# Reshaping a nanobody against a Vibrio GreA/GreB domain protein

Our target was a Vibrio protein containing a transcription elongation factor GreA/GreB C-terminal domain.

Target sequence: MIVDMNKSQLKEEIVSMLQQQHNITLDAVNQAVASATDKETIPEHKYDTLALEAAYLAHGQAMRVTESEERIRQFLALDLPQNPDQVTLGCLVALRDENASLHWFFVSPVSGGLKVNWQGLSIILVTFQSPLGKALRGKELGDDVEYLVGNETKYYQVETIF

Starting nanobody, numbered sequentially along the chain: QVKLEESGGGSVQAGGSLRLSCAASGHISSIQSAGWFRQVPGKEREGVARILIADGRTWYADSVRDRFTISQDNAKNTVYLQMNSLKLEDTAIYYCTLRLRTPGGGSPPERVWGQGTQVTVSS

Every structure and every effect on binding described here came from computation, not from an experiment.

## Round 1: S107Y

We began in the nanobody's CDR3 with S107Y, at a serine that only grazed the target's K139. Predicted stability was essentially unchanged, so the starting sequence remained the working design. The tyrosine found no lasting partner, and the binder's P109 lost its packing against target D143.

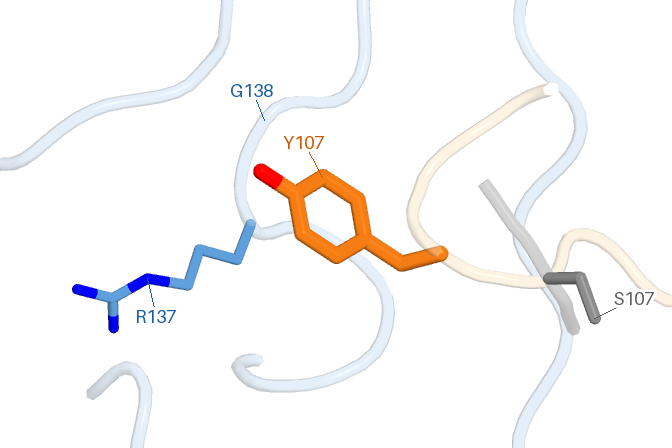
S107Y near target R137 and G138, with the old side chain gray, the new one orange and target residues blue. Each close-up shows one of several predicted models, with close polar atoms joined by dashes; the text counts only contacts that most of the models share.

## Round 2: R57S and P109G

Next came R57S in CDR2 and P109G in CDR3. The arginine had made a salt bridge to target E159 and hydrogen-bonded to its backbone, while the proline rested against target D143. The pair was predicted to destabilize the complex severely and was dropped. No reliable binding arrangement emerged, and either loss could have been responsible.

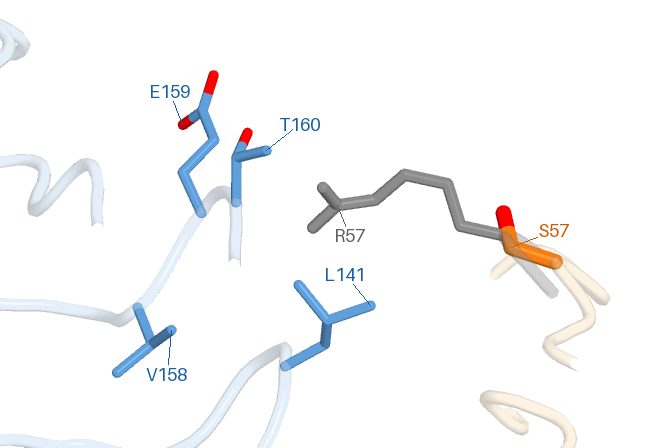
R57S beside target L141, V158, E159 and T160.

## Round 3: R101P

R101P replaced a CDR3 arginine that formed a salt bridge with target D144. Modelled stability hardly moved, and the working design stood. Proline made no steady contact, though binder Q32 and R57 adjusted theirs. That salt bridge was apparently dispensable.

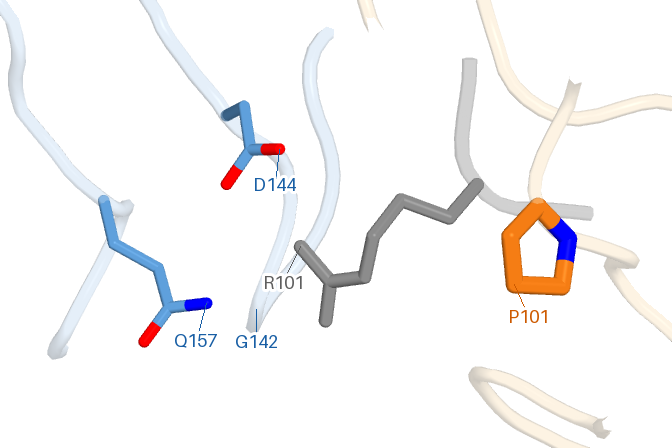
R101P near target G142, D144 and Q157.

## Round 4: Q32V

In CDR1, Q32V replaced a glutamine that lay against target G142 and D143 and hydrogen-bonded to the latter. The substitution was predicted to stabilize the complex and entered the working design. Valine kept only the G142 contact, and binder R50 stopped packing against target E140. Perhaps a compact, nonpolar side chain suited the exposed backbone at G142 better than a flexible amide.

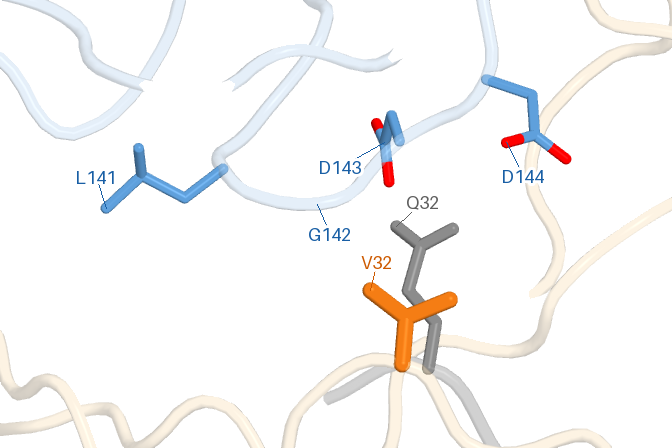
Q32V beside target L141, G142, D143 and D144.

## Round 5: L52V and W59M

L52V and W59M both shrank CDR2 side chains. The leucine had touched target L141, while the tryptophan covered target N83, P84 and D85, with hydrogen bonds to that loop. The prediction was a large destabilization, and we kept neither. The nanobody could not be placed with confidence, possibly because methionine lacked tryptophan's broad ring, though the two effects were not separated.

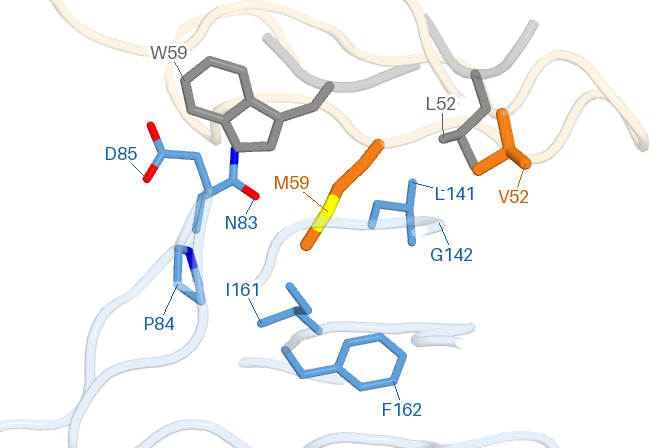
W59M and L52V with target N83, P84, D85, L141 and G142.

## Round 6: G105R and R111S

G105R and R111S added one CDR3 arginine and removed another. The glycine's backbone had hydrogen-bonded to target K139 and E146, and R111 had paired with target E140. Together they were predicted to destabilize the complex greatly and were discarded. No dependable pose remained; a lost charge pair or a crowded loop could explain that.

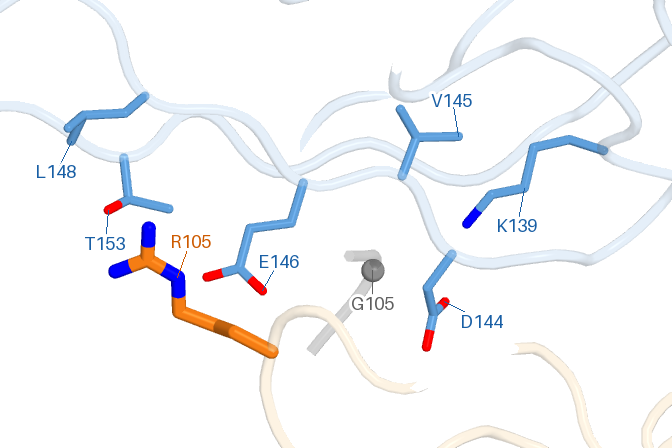
G105R overlaid on the earlier pose, near target K139, D144 and E146.

## Round 7: R101K and G104H

Staying in CDR3, R101K changed the partner of target D144, and G104H replaced a glycine that brushed target E146. The computed effect was about neutral, so neither was adopted. Lysine held no steady contact and histidine still only brushed E146, again suggesting that the D144 bridge mattered little.

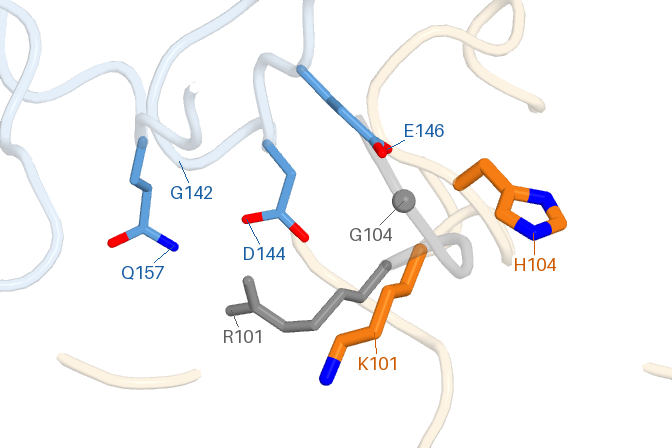
R101K and G104H with target G142, D144, E146 and Q157.

## Round 8: R99N and G106E

R99N replaced a CDR3 arginine that lay against target E140 and D143 and salt-bridged both, while G106E altered a glycine just touching target E146. The pair was predicted to destabilize the complex sharply and was set aside. There was no trustworthy pose, plausibly because both substitutions made the loop more negative opposite an acidic surface.

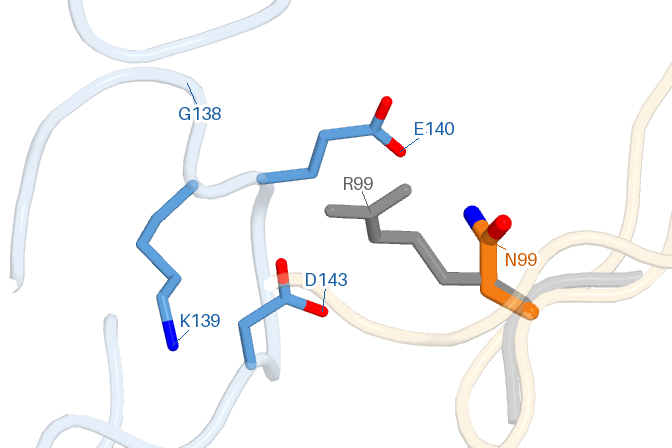
R99N overlaid on the earlier pose, with target K139, E140 and D143.

## Round 9: P109G and E110D

Further along CDR3 came P109G and E110D. By now the proline only skimmed target D143, and the glutamate had no regular partner. This pair was predicted to stabilize the complex, and both joined Q32V in the working design.

Neither new residue held on to the target, but binder R50 regained its packing against target E140, so the benefit may have been indirect. In hindsight, R57S looked the likelier culprit in round 2.

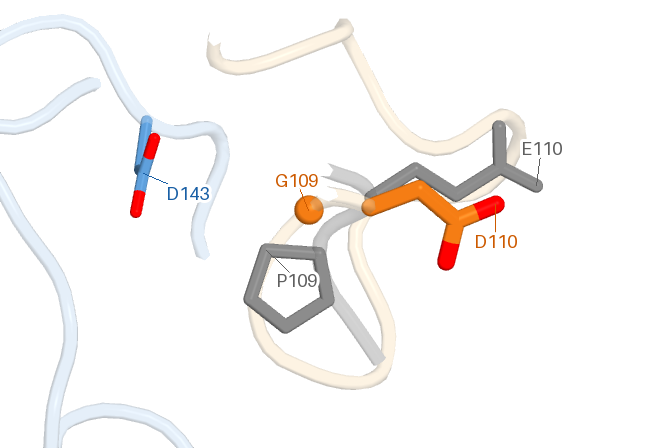
P109G and E110D near target D143.

## Round 10: V32I and R99H

V32I enlarged the CDR1 residue resting on target G142, and R99H replaced the arginine bridging target E140 and D143. A steep loss of stability was predicted, and the working design stayed. The variant had no convincing placement. Histidine, short and mostly neutral, probably could not serve both acids, although isoleucine may have contributed.

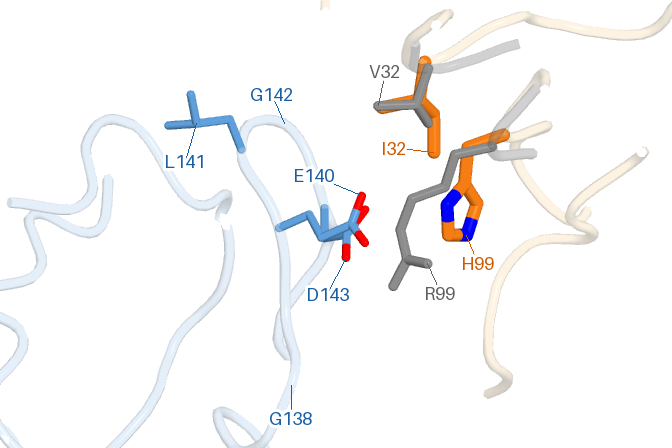
R99H and V32I overlaid on the earlier pose, with target E140, G142 and D143.

## Round 11: L52Y and W59R

Back in CDR2, L52Y changed the leucine against target L141, and W59R the tryptophan against target N83 and D85. These were predicted to destabilize the complex heavily and went no further. Without a reliable pose, we could only suspect excess bulk at 52, the missing ring at 59, or both.

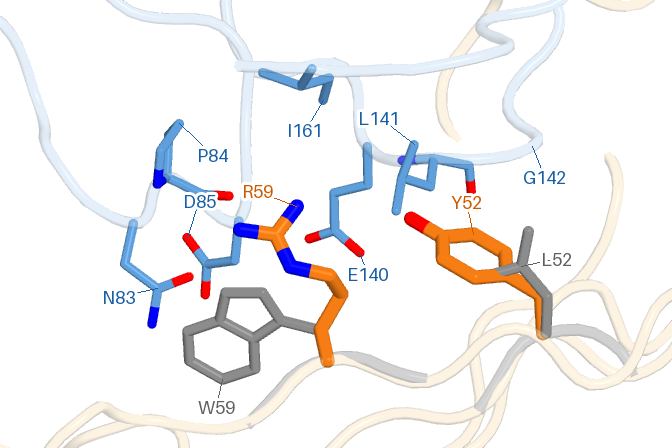
W59R and L52Y overlaid on the earlier pose, with target N83, P84, D85 and L141.

## Round 12: T102K and G105D

T102K and G105D put opposite charges into CDR3. The threonine had grazed target D144, and the glycine's backbone had hydrogen-bonded to target K139. The pair was predicted to destabilize the complex and was not retained. Lysine still only grazed D144, while the aspartate's backbone bonded to target E146 instead. Holding one acid near another may have been costly.

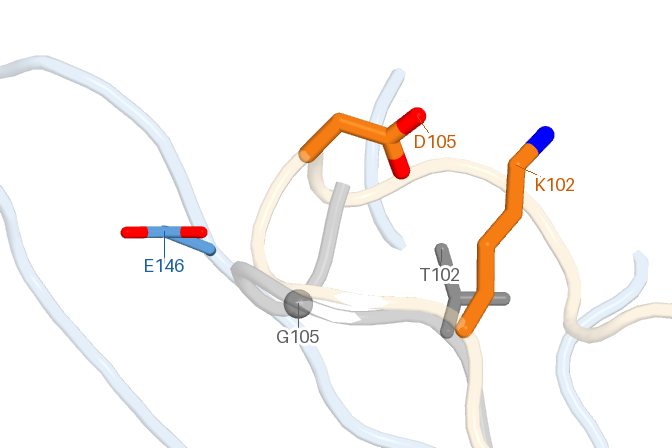
G105D and T102K near target E146, with the old binder overlaid on the new pose.

## Round 13: G104D

G104D came alone, at the CDR3 glycine lightly touching target E146. It was predicted to destabilize the complex strongly and was rejected. The contact stayed marginal, explaining little. Since histidine had been tolerated here, charge repulsion seemed likelier than a strict need for glycine.

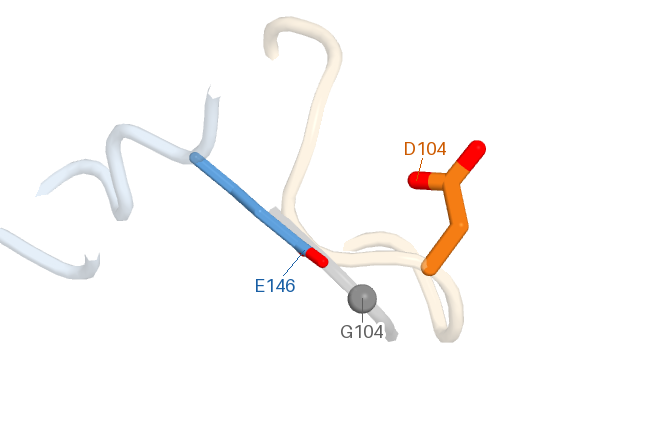
G104D beside target E146.

## Round 14: R111L

R111L put leucine in place of the CDR3 arginine paired with target E140. Predicted stability fell dramatically, so arginine stayed. No credible pose was found, suggesting that this salt bridge mattered and that its loss could have accounted for round 6.

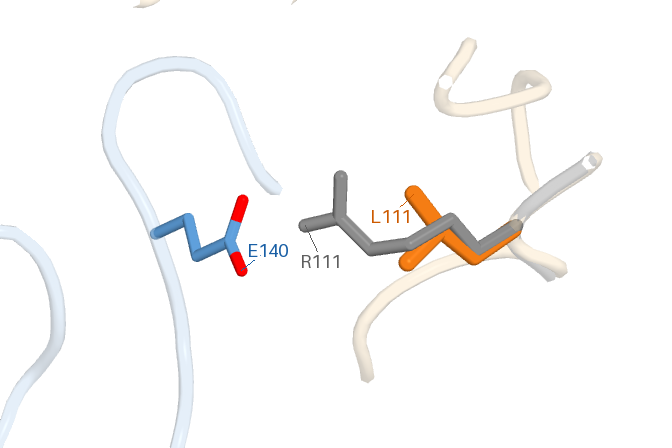
R111L overlaid on the earlier pose, beside target E140.

## Round 15: L52M and G105N

L52M changed the CDR2 contact with target L141, and G105N the CDR3 glycine bonded to target K139. The combination was predicted to destabilize the complex severely and was dropped. Its binding geometry was unresolved. Every variant replacing G105 had fared worse, hinting at a need for glycine's flexibility, but each carried a second substitution.

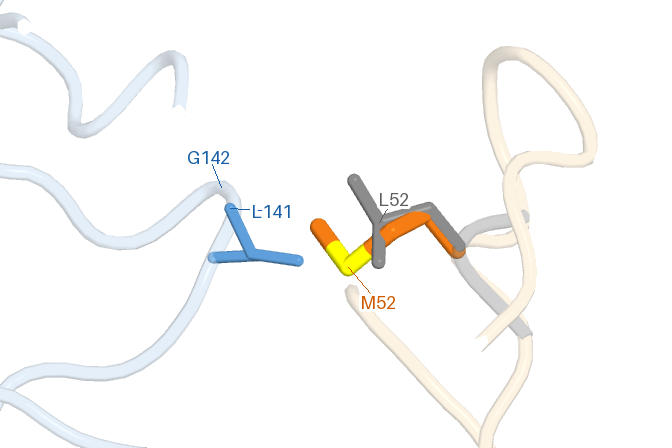
L52M overlaid on the earlier pose, beside target L141 and G142.

## Round 16: R50H

R50H replaced a CDR2 arginine that salt-bridged target D85 and E140 and hydrogen-bonded to the D85 backbone. The calculation predicted a major destabilization, leaving the working design unchanged. Histidine scarcely reached D85, presumably lacking the length and charge to span both acids.

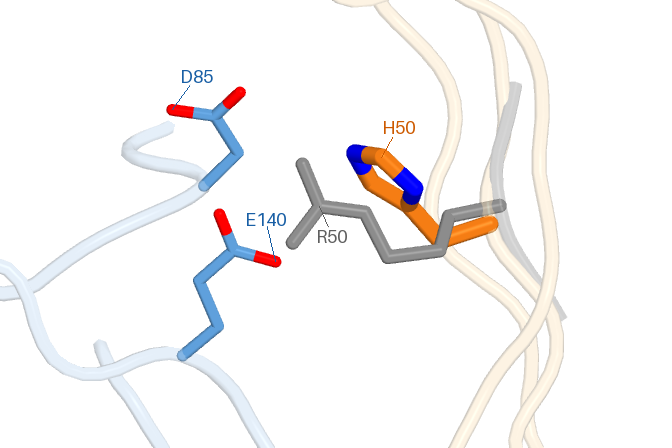
R50H with target D85 and E140.

## Round 17: R99F

R99F offered an aromatic ring where the CDR3 arginine had engaged target E140 and D143. It was predicted to destabilize the complex greatly and was discarded. As with asparagine and histidine here, no firm pose emerged, pointing to a need for a long, positive side chain.

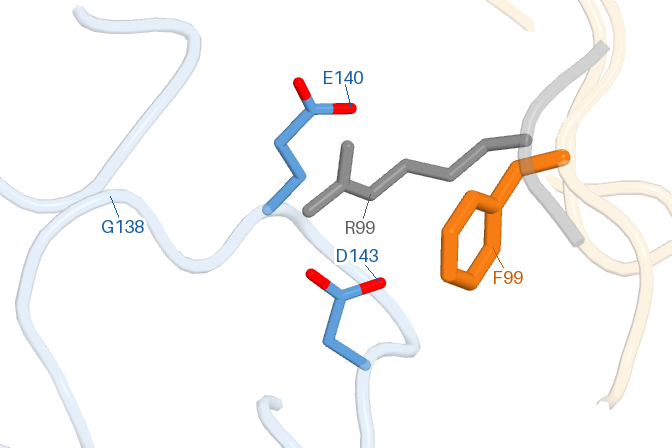
R99F overlaid on the earlier pose, with target G138, E140 and D143.

## Round 18: L52V and G106S

L52V shortened the CDR2 leucine against target L141, and G106S replaced a CDR3 glycine that brushed target K139. The pair was predicted to stabilize the complex, and both were kept.

Valine packed against target L141 and G142, and the serine's backbone hydrogen-bonded to K139. Binder R57 gained a hydrogen bond to the target's V158 backbone, plus packing and a salt bridge with E159, while binder R50 lost its bond to the D85 backbone. The loops may have seated more closely, though neither substitution could take sole credit. The result also cast suspicion on W59M in round 5.

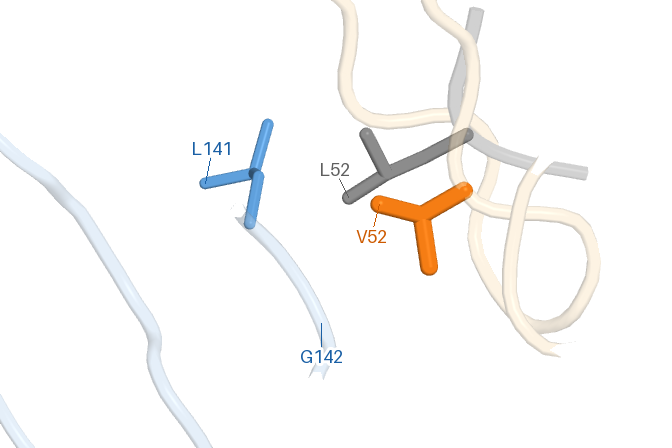
L52V beside target L141 and G142.

## What this target wanted

The best design carried Q32V, L52V, G106S, P109G and E110D. With a confidently modelled interface, it was predicted to form a far more stable complex than the starting nanobody.

Final sequence: QVKLEESGGGSVQAGGSLRLSCAASGHISSIVSAGWFRQVPGKEREGVARIVIADGRTWYADSVRDRFTISQDNAKNTVYLQMNSLKLEDTAIYYCTLRLRTPGGSSPGDRVWGQGTQVTVSS

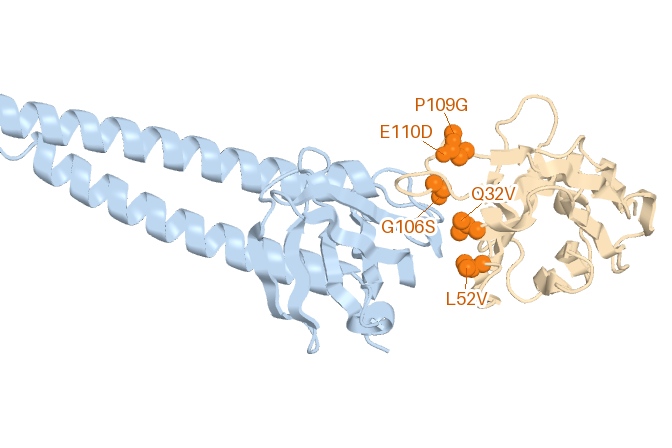
The final complex, with the target pale blue, the binder pale orange and side chains changed from the start as orange spheres.

Above all, the predictions favored binder arginines at 50, 99 and 111, gathered around target E140 and reaching D85 and D143. Replacing any one alone was very costly, whereas binder R101 was expendable. Paired substitutions suggested, less firmly, keeping R57 against target E159 and the broad ring of W59 over the target's N83 to D85 loop.

Against target L141 and G142, the predictions favored compact, nonpolar side chains, with valine at binder positions 32 and 52. They argued against stripping the central arginines, and against acidic residues at binder positions 104 to 106 near target E146, most clearly at 104.